# Substitutions in a minibinder against late endosomal/lysosomal adaptor and MAPK and MTOR activator 5

The target is late endosomal/lysosomal adaptor and MAPK and MTOR activator 5, from Mollusca.

Target sequence: MERQLEKHLEETCRVPGISGALCADNNGLCLAARGCKPELAGHVASIAQQASQLHPNASTTPVICIESEGGSVLIKSENDVTMAMFKTPL

Starting minibinder sequence: NVELKMESEIINGEEVQRTIVELPFASMTITTTQPPEKIGEKLEKNLSRFILFLRALLPLIKLLLKEEGKEEEIEEVEKAVEEAIEIVKAMQ

A model of the two together, with the target as the first chain:
């Protein structure tokens, strides 16, 4: 679950400005993490689930962007997997 | 203070909606797309769902602030989110 997912995260983290990435399942289980703490998986999954319930009629799954002085986090769910990407401040 | 803002834009016949939640020391944007048959539909006003969303957001923001070395800001954010939750509850 496994090496393909881990390889995808590795490729994502090679993008300039990306400091880490994480994938979680619908139960908040961390499926893979690179450059970030796996304990974030539950929080990331919960945010994505709650955002979807706020927008039940959307044609696309919500994209969540959280910005702070320390960087940003981009969160999106696809096919029962939630992906988070962590960016450093520009 | 917590602020909620909503913006929309029509791009290529689809409505792109942005819900913006402003927090102390952070902001969050939720972006969705509506198909042509649903253009003009507003975010459903589901106050209990918004409360659940704020409760899910708070732990993540607290961890991000801790990772940034800004632990003293955590209490202010927590207070702001809890106050926002009480305001939303009063609107029900």
């Amino acid at each position: 679950m496994e090496r393909q997912l881990e390889k995808h995260l590795e490729e994502t983290c090679r993008v300039p400005g990306i400091s880490g990435a994480l994938c979680a399942d619908n139960n908040g289980l961390c499926l893979a993490a690179r450059g970030c703490k796996p304990e974030l998986a539950g929080h990331v999954a919960s945010i994505a689930q709650q955002a979807s319930q706020l927008h039940p009629n959307a044609s696309t799954t919500p994209v969540i962007c959280i910005e702070s002085e320390g960087g940003s986090v981009l969160i999106k769910s696809e096919n029962d997997v939630t992906m988070a990407m962590f960016k450093t401040p520009l | 203070n917590v602020e909620l803002k909503m913006e929309s834009e029509i791009i290529n016949g689809e409505e792109v909606q942005r819900t913006i939640v402003e927090l102390p020391f952070a902001s969050m944007t939720i972006t969705t797309t509506q198909p042509p048959e649903k253009i003009g539909e507003k975010l459903e006003k589901n106050l209990s769902r918004f409360i659940l969303f704020l409760r899910a957001l708070l732990p993540l923001i607290k961890l991000l602030l801790k990772e940034e070395g800004k632990e003293e800001e955590i209490e202010e954010v927590e207070k702001a989110v809890e106050e926002a939750i009480e305001i939303v509850k009063a609107m029900q």

All structures and binding effects described here are computed, and none is measured.

## The pairing strand and the interface helix

The first mutant has lysine in place of Gln34, at the end of the binder strand that pairs with the target, and is classified as reducing predicted affinity. Glutamine grazes target Asn57 and Ser59, whereas lysine reaches only Ser59. Neighboring binder Thr33 loses its hydrogen bonds to target Ser59 and Thr60, so lysine may unsettle this end of the strand. The starting sequence remains the working design.

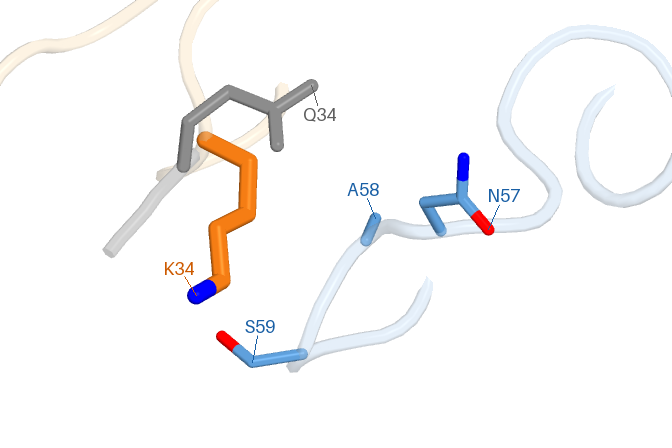
Lysine (orange) in place of binder Gln34 (gray), with target Asn57, Ala58 and Ser59 (blue). Each close-up shows one of several predicted models, with close polar atoms joined by dashes; only those that persist from model to model count as bonds in the text.

For lysine in place of Leu52, on the binder's interface helix, the verdict is an equivalent predicted binder. Both side chains only skim target Gln50, which suggests a peripheral site with room for a charge. Leu52 stays.

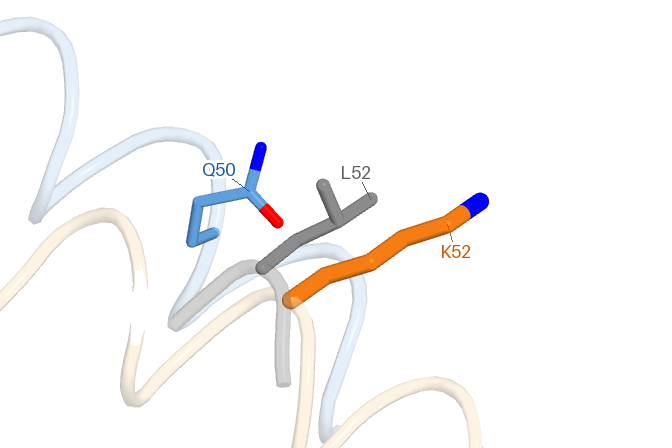
Lysine in place of binder Leu52, with target Gln50.

Glutamate in place of Met28, on the pairing strand, merits attention because it is predicted to impair binding severely. Methionine rests against target Ile64 and Ile66, while the mutant cannot be placed reliably on the target. The likely cause is the cost of burying a carboxylate against these hydrocarbon side chains. Met28 is retained.

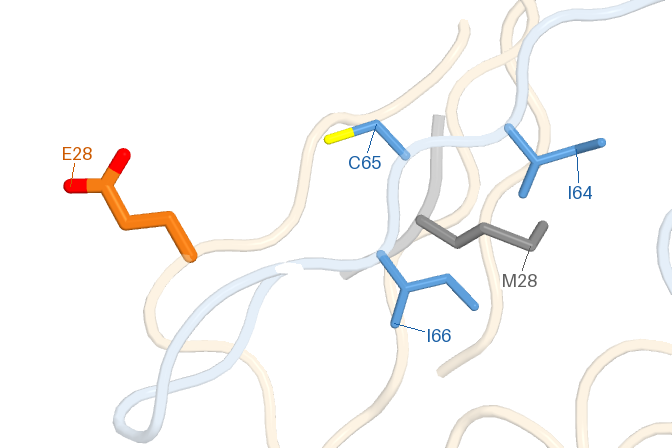
Glutamate in place of binder Met28, laid onto the earlier design's pose, with target Ile64, Cys65 and Ile66.

The mutant with valine in place of Ala26, on the same strand, is classified as enhancing predicted affinity. Valine keeps alanine's light contact with target Glu67 and Ser68 and just reaches Ile66, perhaps extending the nonpolar cover of the target's sheet. Binder Phe53 also gains contact with target Ile47, while binder Ala56 leaves target Ser46. Val26 enters the working design.

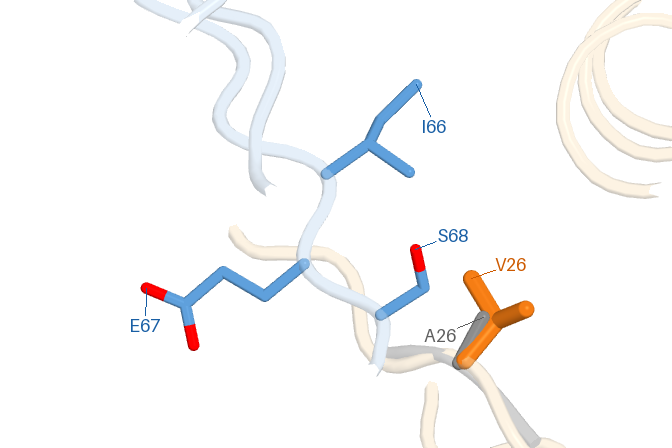
Valine in place of binder Ala26, with target Ile66, Glu67 and Ser68.

With glutamine in place of Pro35, in the binder loop after the strand, the computed verdict is an equivalent binder. Proline lies against target Ser59 and glutamine finds no lasting partner, so that contact appears dispensable. The substitution is not carried forward.

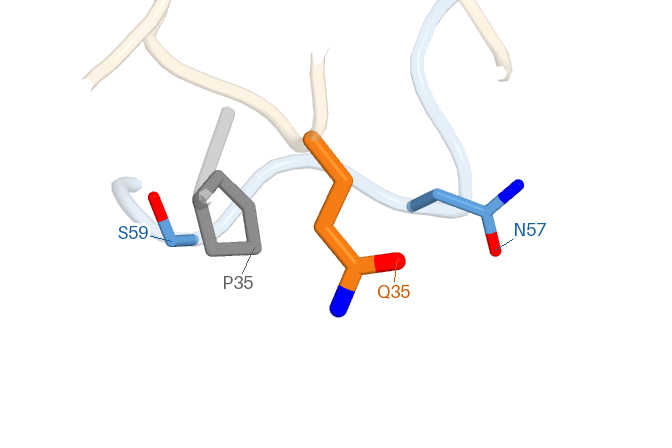
Glutamine in place of binder Pro35, with target Asn57 and Ser59.

Lysine in place of Arg49, on the binder helix, is of interest because it leaves predicted binding about the same. Lysine still leans on target Gln53 but lacks arginine's hydrogen bond to that residue's backbone, suggesting that the bond adds little. Arg49 stays.

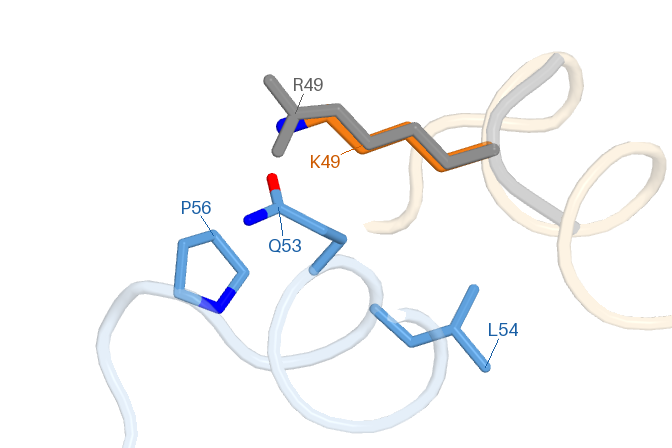
Lysine in place of binder Arg49, with target Gln53, Leu54 and Pro56.

The mutant with glycine in place of Leu64, farther along the helix, is classified as greatly reducing predicted affinity. Leucine's packing against target Val73 disappears. Binder Leu60 and Leu63 also part from target His43, and binder Glu68 loses its hydrogen bond to target Ser68. Glycine probably both leaves a cavity and loosens the helix, and Leu64 is retained.

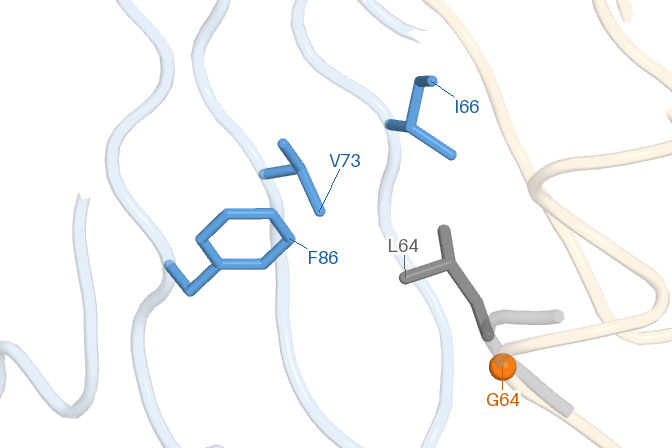
Glycine in place of binder Leu64, with target Ile66, Val73 and Phe86.

## The strand and the connecting loop

For serine in place of Gln34, the verdict is an equivalent predicted binder. Both residues brush target Asn57, Ala58 and Ser59, so a small, uncharged side chain seems to serve as well as glutamine. Binder Thr32 gains a hydrogen bond to the backbone of target Thr60 without evident benefit. The working design is unchanged.

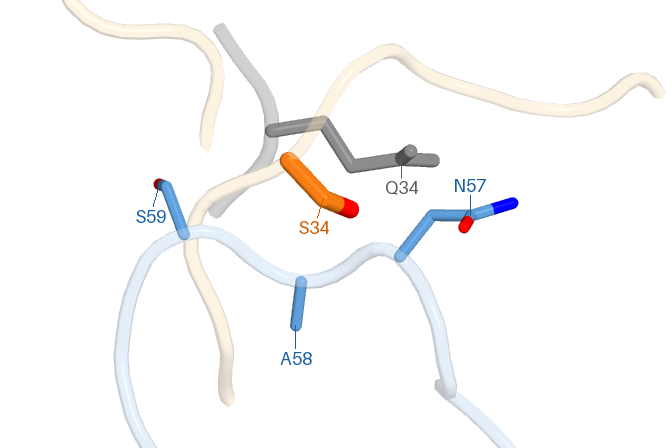
Serine in place of binder Gln34, with target Asn57, Ala58 and Ser59.

Isoleucine in place of Asn46, in the binder loop leading to the helix, deserves a look because it is predicted to impair binding. Asparagine's faint contacts with target Leu54 and Pro56 vanish, and gains elsewhere, including a hydrogen bond from binder Thr19 to target His55, do not compensate. A branched, nonpolar residue may suit the loop's shape poorly. Asn46 stays.

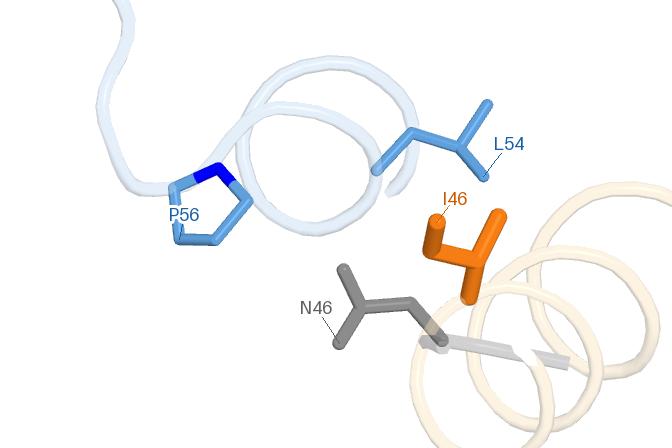
Isoleucine in place of binder Asn46, with target Leu54 and Pro56.

The mutant with serine in place of Thr29 on the strand and phenylalanine in place of Lys38 in the loop is classified as neutral for predicted affinity. Serine preserves the backbone pairing with target Cys65, an interaction that does not use the side chain. Lysine grazes target Asn57, whereas phenylalanine settles on nothing in the target. Neither substitution is kept.

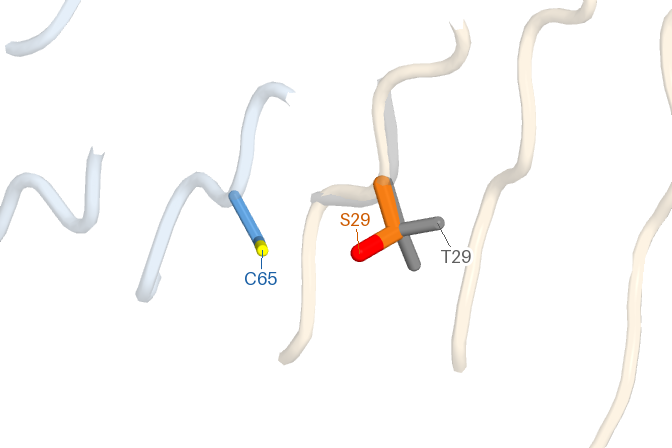
Serine in place of binder Thr29, with target Cys65.

With leucine in place of Gln34 and proline in place of loop residue Lys42, the computed verdict is an improved binder. Where glutamine only skims the target loop, leucine fits against its His55 and Ala58. Neither lysine nor proline holds a target contact here, although proline may stiffen the binder loop. The two effects cannot be separated, and both substitutions join the working design.

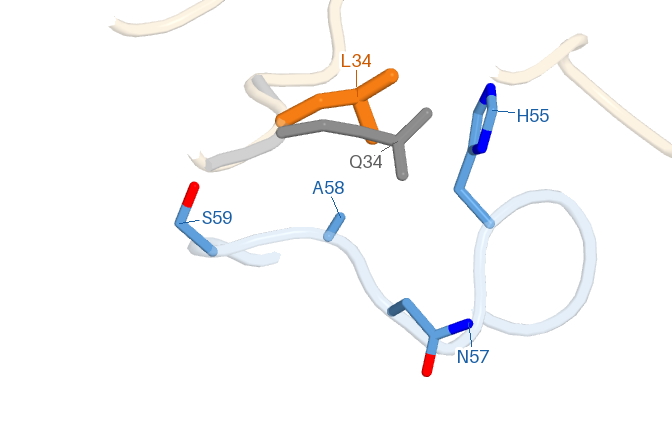
Leucine in place of binder Gln34, with target His55, Asn57, Ala58 and Ser59.

## Around target Leu54 and Ile66

Leucine in place of Phe25, just before the binder strand, together with tryptophan in place of Arg49, is of interest because the pair is predicted to impair binding. Leucine keeps phenylalanine's marginal contacts with target Glu67, Ser68 and Glu69. Tryptophan trades arginine's hold on target Gln53 for a hydrogen bond to the Gln50 backbone and packing against Leu54. Binder Phe50 loses target Leu54, so the bulky ring may crowd this patch, but either substitution could be responsible. Both are dropped.

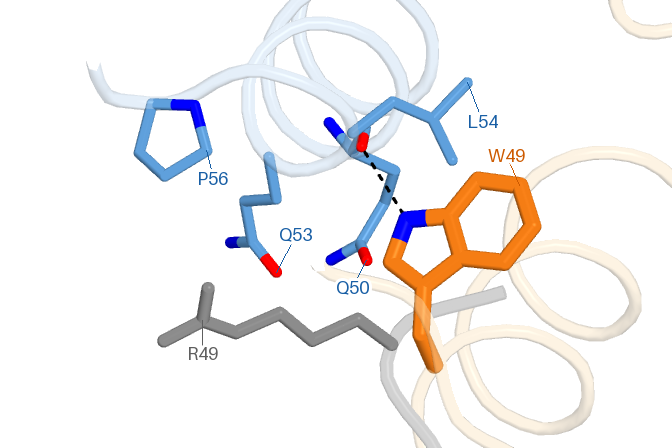
Tryptophan in place of binder Arg49, with target Gln50, Gln53, Leu54 and Pro56.

The mutant with isoleucine in place of Met28 is classified as enhancing predicted affinity. Both residues sit against target Ile66, and binder Ala56 gains contact with target Gln50, so the contacts explain little. Isoleucine plausibly keeps the site hydrophobic while its branched, less flexible side chain favors the strand conformation. Ile28 is carried forward.

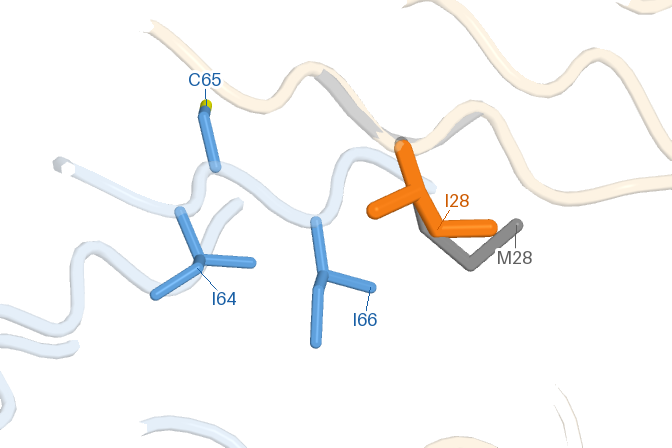
Isoleucine in place of binder Met28, with target Ile64, Cys65 and Ile66.

For phenylalanine in place of Lys45, in the connecting loop, the verdict is an improved predicted binder. Lysine has no stable partner on the target, whereas the aromatic ring lies against target Leu54 and His55. Binder Ile30 also gains contact with target Leu54 and Pro62. The added nonpolar burial appears to outweigh losses that include the hydrogen bonds from binder Thr33 to target Ser59. Phe45 enters the working design.

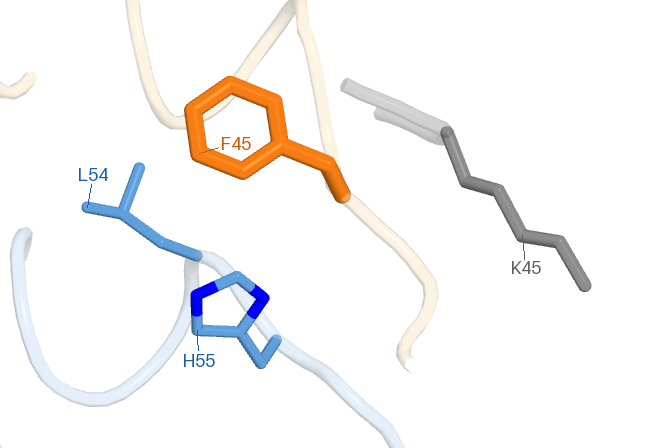
Phenylalanine in place of binder Lys45, with target Leu54 and His55.

## The strand edge and the target loop

Threonine in place of Ser27 on the strand, combined with aspartate in place of Asn46, merits attention because it hardly moves predicted binding. Threonine keeps the backbone pairing with target Glu67. Aspartate, close to asparagine in shape, keeps the backbone hydrogen bond that this position now makes to target Leu54, and adds contact with target Pro56. Neither substitution is adopted.

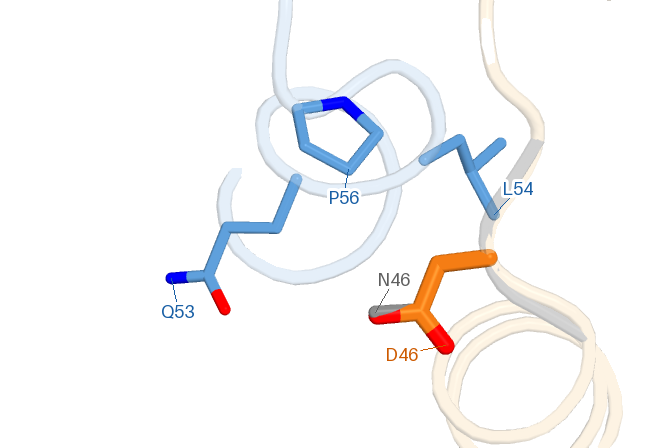
Aspartate in place of binder Asn46, with target Gln53, Leu54 and Pro56.

The mutant with glutamine in place of Val26 is classified as neutral for predicted affinity. Like valine, glutamine lightly touches target Ile66, Glu67 and Ser68, so reach beyond alanine may matter more here than hydrophobicity. Binder Leu64 leaves target Val73 and binder Glu68 loses hydrogen bonds to target Ser68 and Gly70; the contacts do not explain why this costs so little. Val26 stays.

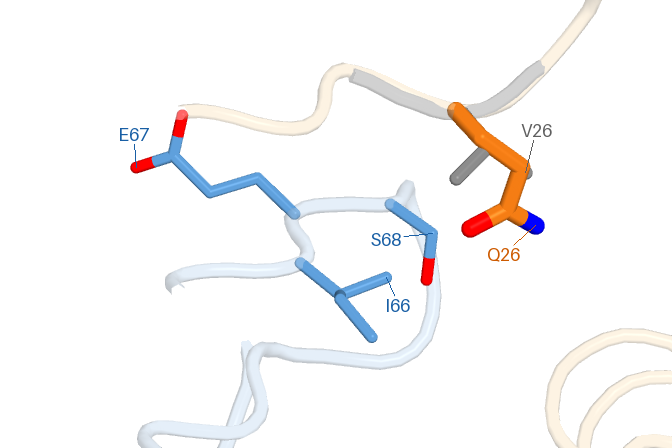
Glutamine in place of binder Val26, with target Ile66, Glu67 and Ser68.

With valine in place of Thr32, on the strand, the computed verdict is an equivalent binder. Packing shifts from target His55 to target Pro62, apparently an even trade between side chains of similar shape. Thr32 is retained.

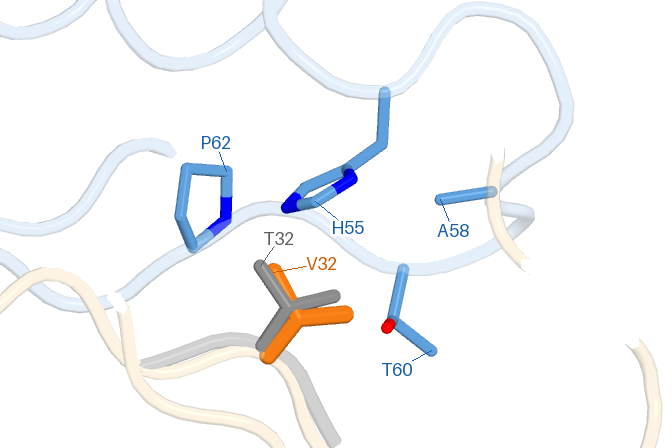
Valine in place of binder Thr32, with target His55, Ala58, Thr60 and Pro62.

## The complete interface

The best design carries Val26, Ile28, Leu34, Pro42 and Phe45. It is predicted to bind far better than the starting design, and its interface is modelled with confidence.

Final sequence: NVELKMESEIINGEEVQRTIVELPFVSITITTTLPPEKIGEPLEFNLSRFILFLRALLPLIKLLLKEEGKEEEIEEVEKAVEEAIEIVKAMQ

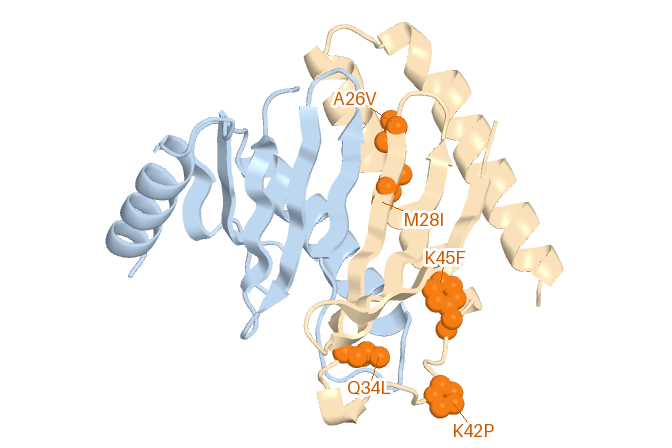
The final complex, with the target in pale blue, the binder in pale orange and side chains that differ from the start as orange spheres.

The predictions favor a binder that extends the target's sheet and covers the adjoining nonpolar surface. Binder positions 27, 29 and 31 pair through their backbones with target Glu67, Cys65 and Val63, and the first two accept serine or threonine. Position 28 calls for a hydrophobic residue against target Ile66, with isoleucine the best of those tried. At position 26, valine improves on alanine, and glutamine does about as well as valine.

On the binder helix, Phe53, Leu57 and Leu60 cover target Ile47, and Leu64 meets target Val73. Binder Glu67 and Lys70 form salt bridges with target Lys37 and Glu69, respectively, although their contribution is untested. Near target Leu54 and His55, the predictions favor an aromatic ring at binder position 45, the combination of Leu34 and Pro42, and a small polar residue at position 46.

They argue most strongly against a negative charge at binder position 28 and glycine at 64. They also disfavor lysine at 34, isoleucine at 46, and leucine at 25 combined with tryptophan at 49.